Engineer: The target is a winged helix-turn-helix transcriptional regulator from a Solirubrobacterales bacterium. The site runs along its helices from Leu86 to Ser109, plus the neighborhoods of Arg35 and Ile81.

Target sequence: MALPTPLPPELVELITARFKLLSEPMRIRILDQLREGEQSVGGLAEILDTSQQNVSKHLQALYGGGAVSRRKEGNTVFYGIADESLLAMCEVVCDGVEARIAELSQLVSRN

Starting minibinder, 94 residues: PTENEEYEAWLEAILARLRALERRLRRILAWVQSLLEEAEEKGDESEEMREVRAELEELEEWAINMIAWVRDSIAAFEAQLPRARERVRRERNQ

Computed backbone of the complex, before any changes:
Amino acid sequence: MALPTPLPPELVELITARFKLLSEPMRIRILDQLREGEQSVGGLAEILDTSQQNVSKHLQALYGGGAVSRRKEGNTVFYGIADESLLAMCEVVCDGVEARIAELSQLVSRN
Amino acid sequence: PTENEEYEAWLEAILARLRALERRLRRILAWVQSLLEEAEEKGDESEEMREVRAELEELEEWAINMIAWVRDSIAAFEAQLPRARERVRRERNQ
């Protein structure tokens, strides 16, 4: 009989990739600011006292990883927090966790 | 709909999904805790049952941490709603 396995390795890798995306201090500062509302690249650069090029680099990474969304208003692009991809990953993880709990339930209940 | 209206609608949708996720995680937590209680009541000290209990304890901790994260996210998005609604209101008055 095989021992129970917690999370599938593929889900562990997805979680790890999310932590790696967020392991940069500037990215954390950007996300912290965006939790209060949308901002432009220029606005973030001014608030965080850094260059627009630096902010744009981190926003591109965050956007590619699904941590921020963007929208255009006039000639300005605004970024906001988009937890949709992380939320979707959490929902998939819950599917696996529930299935695993059901298996563990059978082990507890026998006898 | 305008971009401001789309953002407000997105906020409401993400909040609804986050609240549903919190309810789901609380059901997971309750299920894990019930199984831990049942395992303790049975008193099975086999190596298999010890490993089952250890995994259940890890899942309990995971669920608790996930609930905390989800609630923090809900609070952050709820704080954004008044500003998002005001932007839509001002836009409509123009």

Analyst: The structures are modeled, so every effect on binding is a prediction. Each variant is built from and compared with the best design so far, the incumbent.

Engineer: What does L59D+A79R+Q80N do? Binder Leu59 packs on target Val97, Ala79 has no steady partner, and Gln80 touches target Gly37 and hydrogen-bonds to the Arg35 backbone.

Analyst: It scores above the start and becomes the incumbent. Asp59 forms a salt bridge with target Arg100, Arg79 forms one with Glu36, and Asn80 keeps the backbone bond. Complementary charges probably help, though no mutation is isolated.

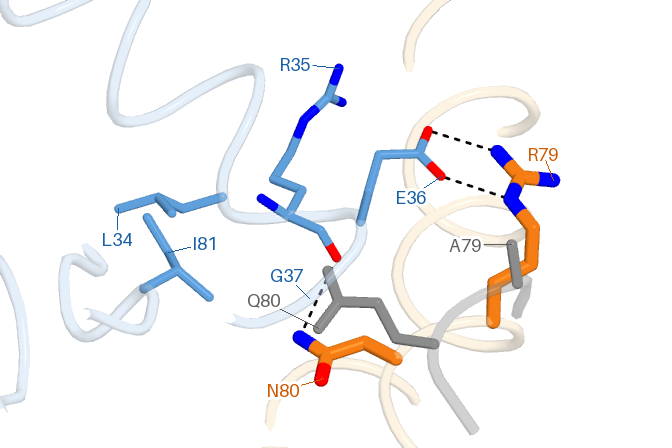
Q80N and A79R beside target Arg35, Glu36 and Gly37, with old side chains gray, new ones orange and target residues blue. Only one of the repeated predictions is pictured each time, with dashes for its possible hydrogen bonds; the discussion ignores those that don't recur across predictions.

Engineer: And R24A+A39M+E55R? Binder Arg24 bridges target Asp95 and Glu98 and bonds to the Glu91 backbone, Ala39 grazes Val108, and Glu55 rests on Leu104.

Analyst: This scores below the incumbent. Met39 packs on target Val108 and Arg55 stays on Leu104, but Ala24 loses those polar interactions with the acidic patch, the likeliest cost.

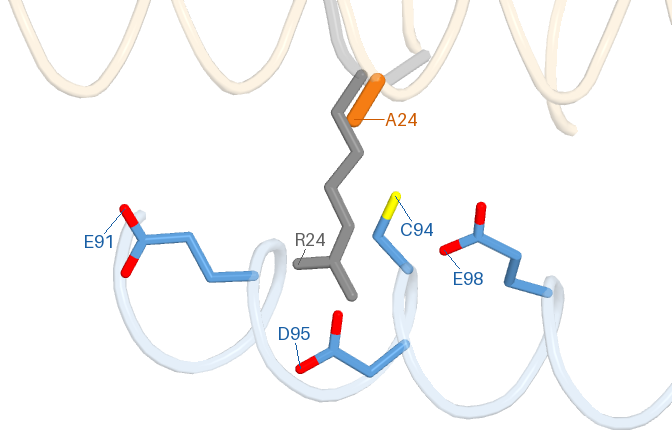
R24A near target Glu91, Cys94, Asp95 and Glu98.

Engineer: Y7R+R17M+R24S also replaces binder Tyr7, which lies on target Ile81, and Arg17, which bridges Glu84 and Glu91.

Analyst: It scores far below, with no reliable placement on the target. Removing two arginines facing acidic residues may be too much.

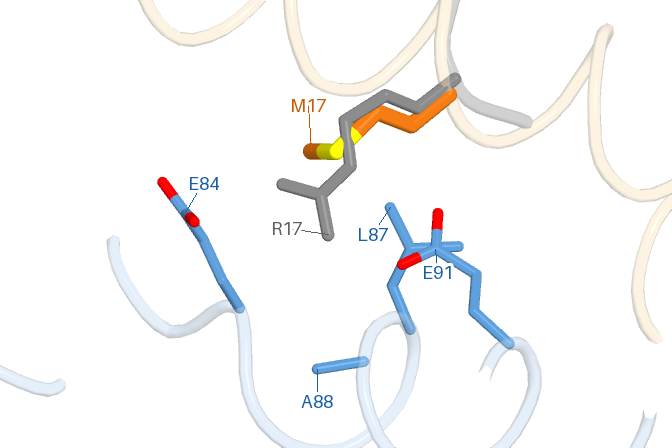
R17M overlaid on the incumbent's pose, near target Glu84, Leu87 and Glu91.

Engineer: What about Y7R+R24S+W31R? Binder Tyr7 and Arg24 change as before, and Trp31 covers target Ile101 and Ala102.

Analyst: Again far below, and the binding mode is uncertain. Keeping Arg17 is not enough. A charge facing that nonpolar patch could hurt, but so could the two repeated mutations.

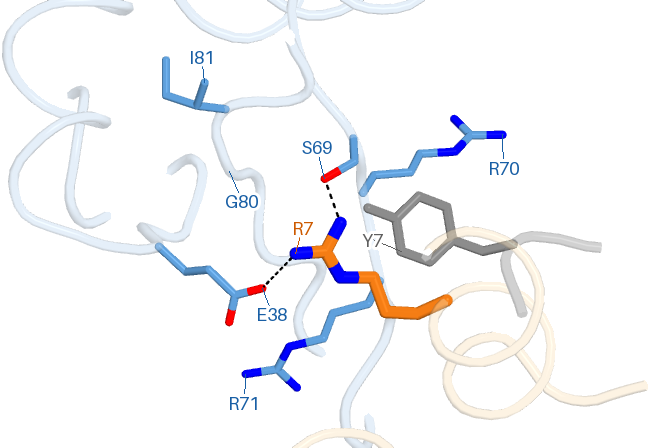
Y7R near target Glu38, Gly80 and Ile81.

Engineer: In W10V+R17M, binder Trp10 spans target Ile81 to Glu84, hydrogen-bonding to the latter, while Arg17 holds its two bridges.

Analyst: The pair scores far below the incumbent. Val10 only brushes the target, and Met17 keeps just Leu87. Target Glu84 loses both polar partners at once, a plausible cause.

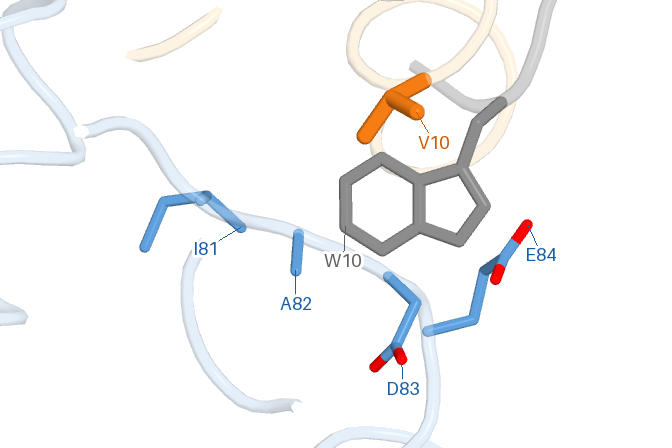
W10V beside target Ile81, Ala82, Asp83 and Glu84.

Engineer: How about W10V+A13S+A39L? Binder Trp10 leaves the same spot, Ala13 has no lasting contact, and Ala39 skims target Val108.

Analyst: That scores above the incumbent and replaces it. Val10 packs on target Ile81 and Ala82, Ser13 hydrogen-bonds to Glu84, and Leu39 packs on Val108. Serine may take over tryptophan's polar role, with Arg17 still alongside.

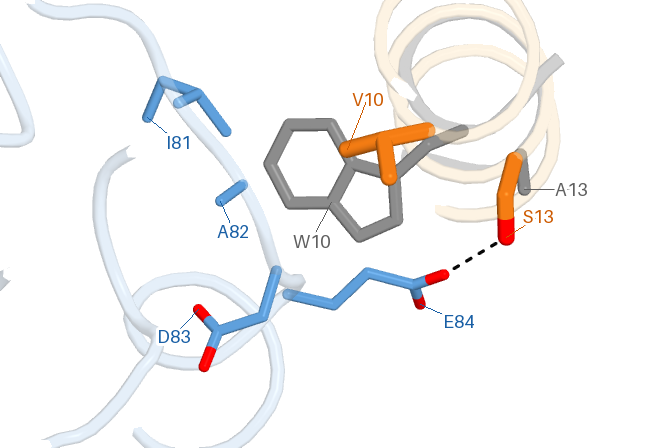
W10V and A13S beside target Ile81, Ala82 and Glu84.

Engineer: Next is V10W+R17Q+N80Q. Binder Val10 sits on target Ile81 and Ala82, Arg17 pairs with Glu84 and Glu91, and Asn80 bonds to the Arg35 backbone.

Analyst: Its score falls far below. Trp10 packs only on target Ala82, Gln17 only on Leu87, and Gln80 finds no steady partner. Ser13's bond also disappears, so the combined polar losses may be responsible.

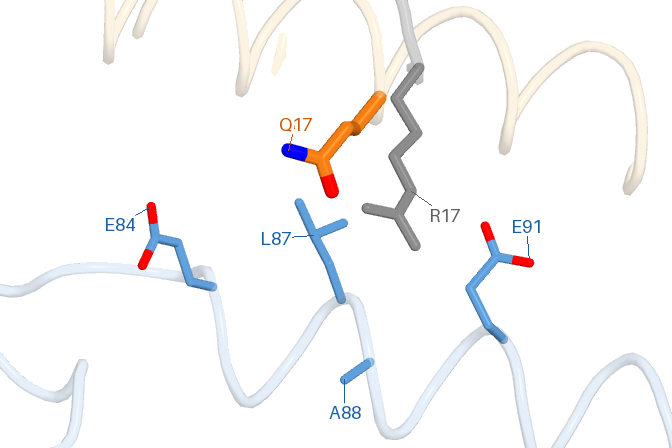
R17Q near target Glu84, Leu87 and Glu91.

Engineer: And Y7T+R17K+F77L? Binder Tyr7 now touches target Glu38 and Gly80, Arg17 its two glutamates, and Phe77 Arg35.

Analyst: Far below, with no trustworthy pose. Keeping a positive charge at binder position 17 does not protect this combination. Losing two aromatic rings may matter, but there are no contacts to check.

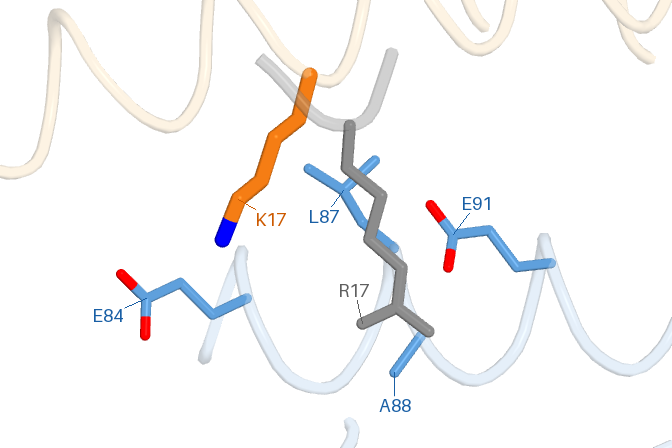
R17K near target Glu84, Leu87 and Glu91.

Engineer: What of V10F+R17A+N80Q? The old binder residues contact target Ile81 and Ala82, the two glutamates, and the Arg35 backbone, respectively.

Analyst: This too scores far below the incumbent. Phe10 extends to target Asp83 and Gln80 keeps the backbone bond, but Ala17 has no bridges. The cost could lie in the new bulk, the lost charge or both.

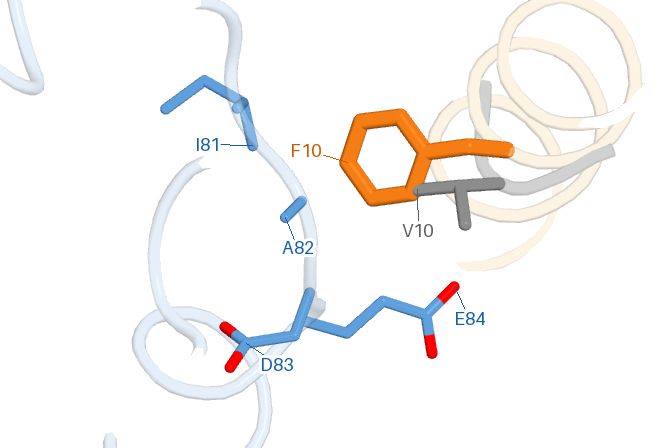
V10F beside target Ile81, Ala82 and Asp83.

Engineer: Then I14L+E48L? Binder Ile14 packs on target Ile81 and Leu87, while Glu48 hardly reaches Leu107 and Asn111.

Analyst: It scores about level, so the incumbent stays. Leu14 keeps both partners and adds target Glu84, while Leu48 has no steady contact. Either branched hydrocarbon seems to suit position 14.

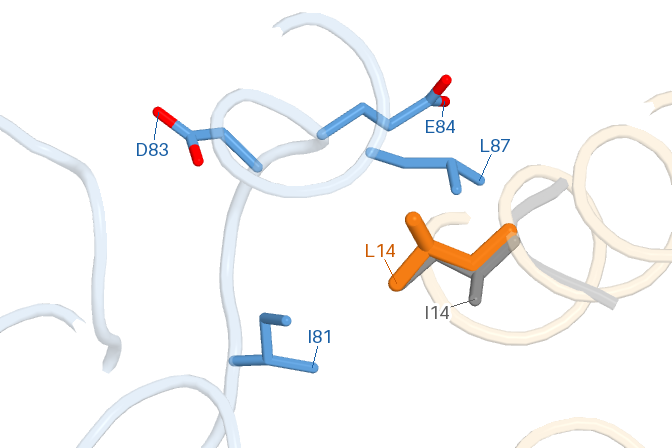
I14L near target Ile81, Glu84 and Leu87.

Engineer: For F77Q+R87Y, binder Phe77 leans on target Arg35, and binder Arg87 bridges target Glu38 while lying near the like-charged Arg71.

Analyst: The variant scores below the incumbent. Gln77 bonds to the target's Ile81 backbone and Tyr87 to Glu73, but the salt bridge and Ser13's bond vanish. Relieving the repulsion apparently does not repay those losses.

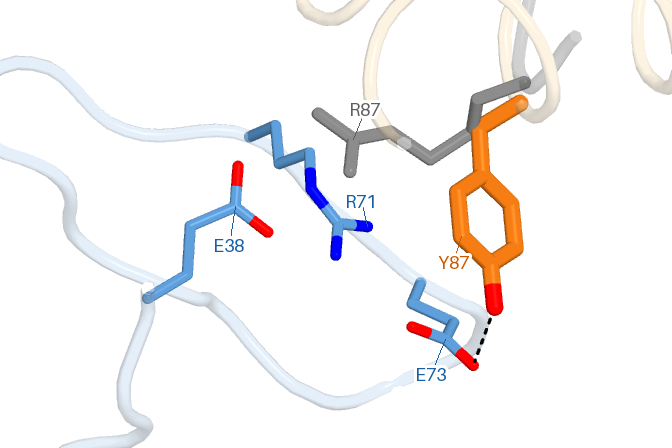
R87Y near target Glu38, Arg71 and Glu73.

Engineer: What happens with K42F+A76P? Binder Lys42 bonds to the target's Val108 backbone, and Ala76 packs on Arg35 and Glu36.

Analyst: It lands far below. Phe42 has no stable partner, and Pro76 merely grazes target Arg35. Proline lacks the backbone hydrogen a helix needs, so it may distort the binder's second helix.

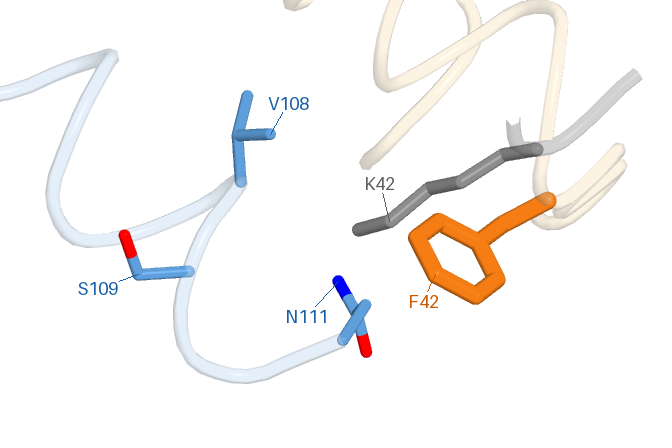
K42F near target Val108, Ser109 and Asn111.

Engineer: Consider R17A+L39A+N80Q. Binder Arg17 bridges target Glu84 and Glu91, Leu39 packs on Val108, and Asn80 bonds to the Arg35 backbone.

Analyst: The score is about even, and the incumbent stands. Both alanines make scant contact and Gln80 keeps the bond, while binder Arg24 picks up target Glu91, perhaps compensating. Arg17 is therefore dispensable here, which casts suspicion on Phe10 in V10F+R17A+N80Q.

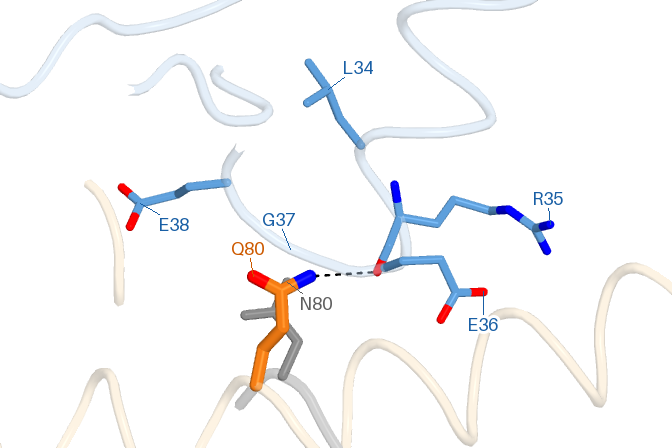
N80Q beside target Arg35, Glu36 and Gly37.

Engineer: And A20R+W62F? Binder Ala20 has no steady contact, and Trp62 lies on target Val93, Cys94 and Val97.

Analyst: This scores above the incumbent and takes its place. Phe62 keeps all three partners, Arg20 finds none, and binder Asp59 gains packing on target Val97 and Ile101. The smaller ring may let the helix settle closer, though the contacts leave Arg20's contribution unexplained.

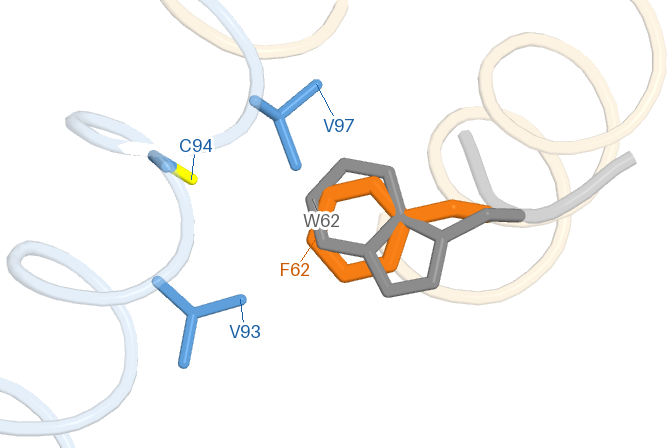
W62F against target Val93, Cys94 and Val97.

Engineer: How does R17Y+L25F+V52W fare? Binder Arg17 has its bridges, Leu25 touches target Cys94, and Val52 touches Leu104 and Leu107.

Analyst: It scores far below. Tyr17 hydrogen-bonds to target Glu91, Phe25 stays on Cys94, and Trp52 adds Val108, yet Asp59 loses its new packing. Three bulky rings may disturb the fit.

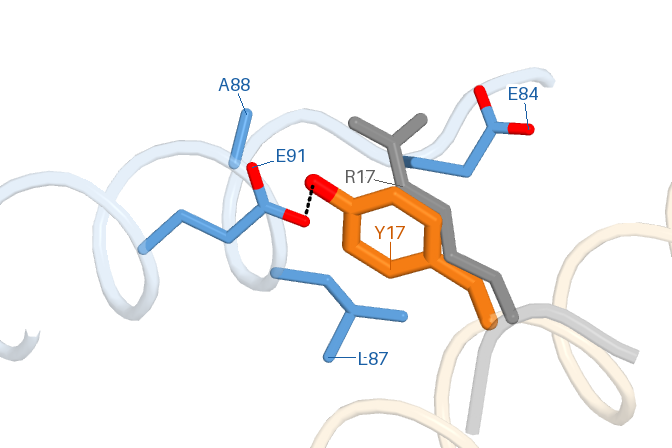
R17Y near target Glu84, Leu87, Ala88 and Glu91.

Engineer: What about R17F+I28A? Binder Arg17 engages the same glutamates, and Ile28 packs on target Cys94 and Glu98.

Analyst: Far below again. Phe17 packs on target Leu87 and Glu91 without bridging, and Ala28 only skims Ile101. Binder Arg24 and Phe62 also leave target Cys94, suggesting a loosened center.

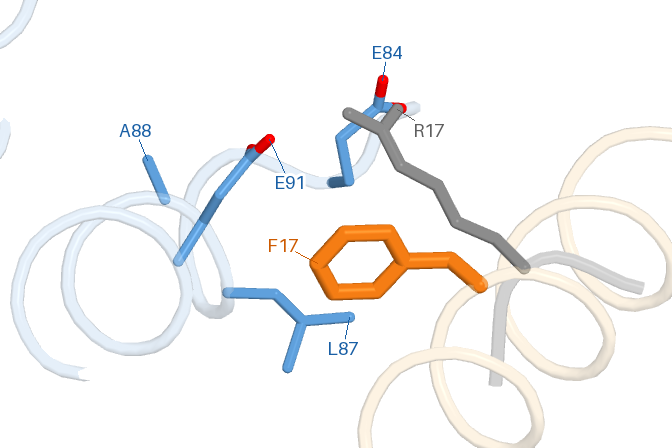
R17F near target Glu84, Leu87 and Glu91.

Engineer: And L18Y+L21V+E55V? Binder Leu18 packs on target Leu87, Leu21 lightly touches Leu87, Cys90, Glu91 and Cys94, and Glu55 rests on Leu104.

Analyst: The score drops far below the incumbent's. Tyr18 stays on target Leu87, Val21 packs on Leu87 and Glu91, and Val55 adds Arg100. The contacts explain little, though two valines, which form helices less readily, could weaken the binder's fold.

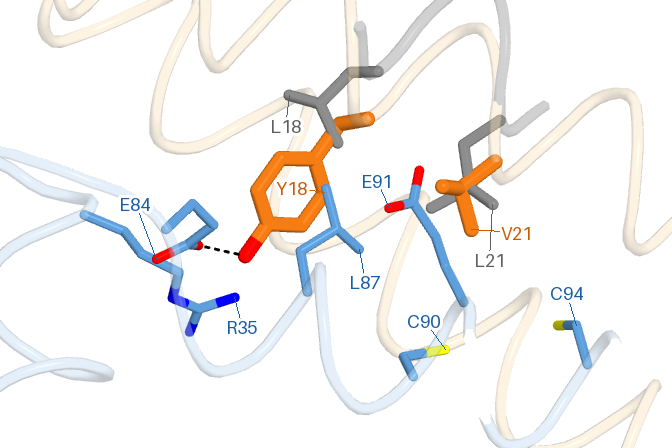
L21V and L18Y near target Leu87, Cys90, Glu91 and Cys94.

Engineer: Which design comes out on top?

Analyst: The one carrying W10V+A13S+A20R+A39L+L59D+W62F+A79R+Q80N. It scores far above the start, with a confidently predicted interface.

Final sequence: PTENEEYEAVLESILARLRRLERRLRRILAWVQSLLEELEEKGDESEEMREVRAELEEDEEFAINMIAWVRDSIAAFERNLPRARERVRRERNQ

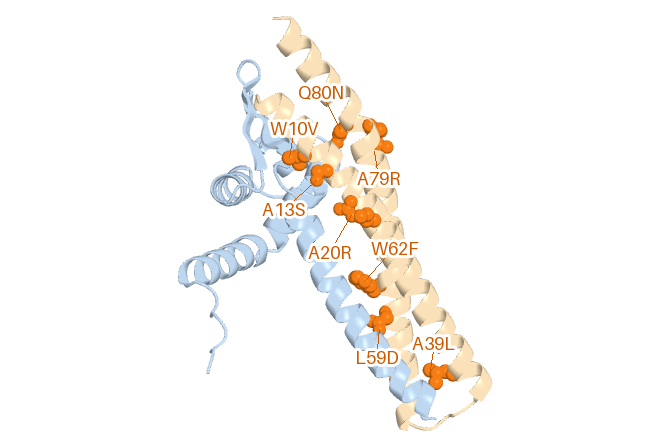
The final complex, with the target pale blue, the binder pale orange and side chains that differ from the start as orange spheres.

Engineer: So what does this target want from a binder?

Analyst: The predictions favor nonpolar packing along its helical face, from binder Ile14, Leu18, Leu25, Ile28, Trp31, Leu39, Val52 and Phe62, over target residues from Leu87 to Val108. Near target Ile81 and Glu84, they favor compact Val10 with hydrogen-bonding Ser13. Binder Trp69, never varied, sits against target Arg35 and Leu86.

Around that packing, they favor matched charges: binder Arg24 for target Asp95 and Glu98, Asp59 for Arg100, and Arg79 for Glu36. Binder Arg17 suits target Glu84 and Glu91, although one alanine variant holds level without it.

They disfavor combinations that strip Arg24, replace Tyr7, shrink Ile28, add bulky rings at binder positions 10, 18, 25 or 52, or put proline in a helix. Since these mutations come in groups, each individual preference remains an inference.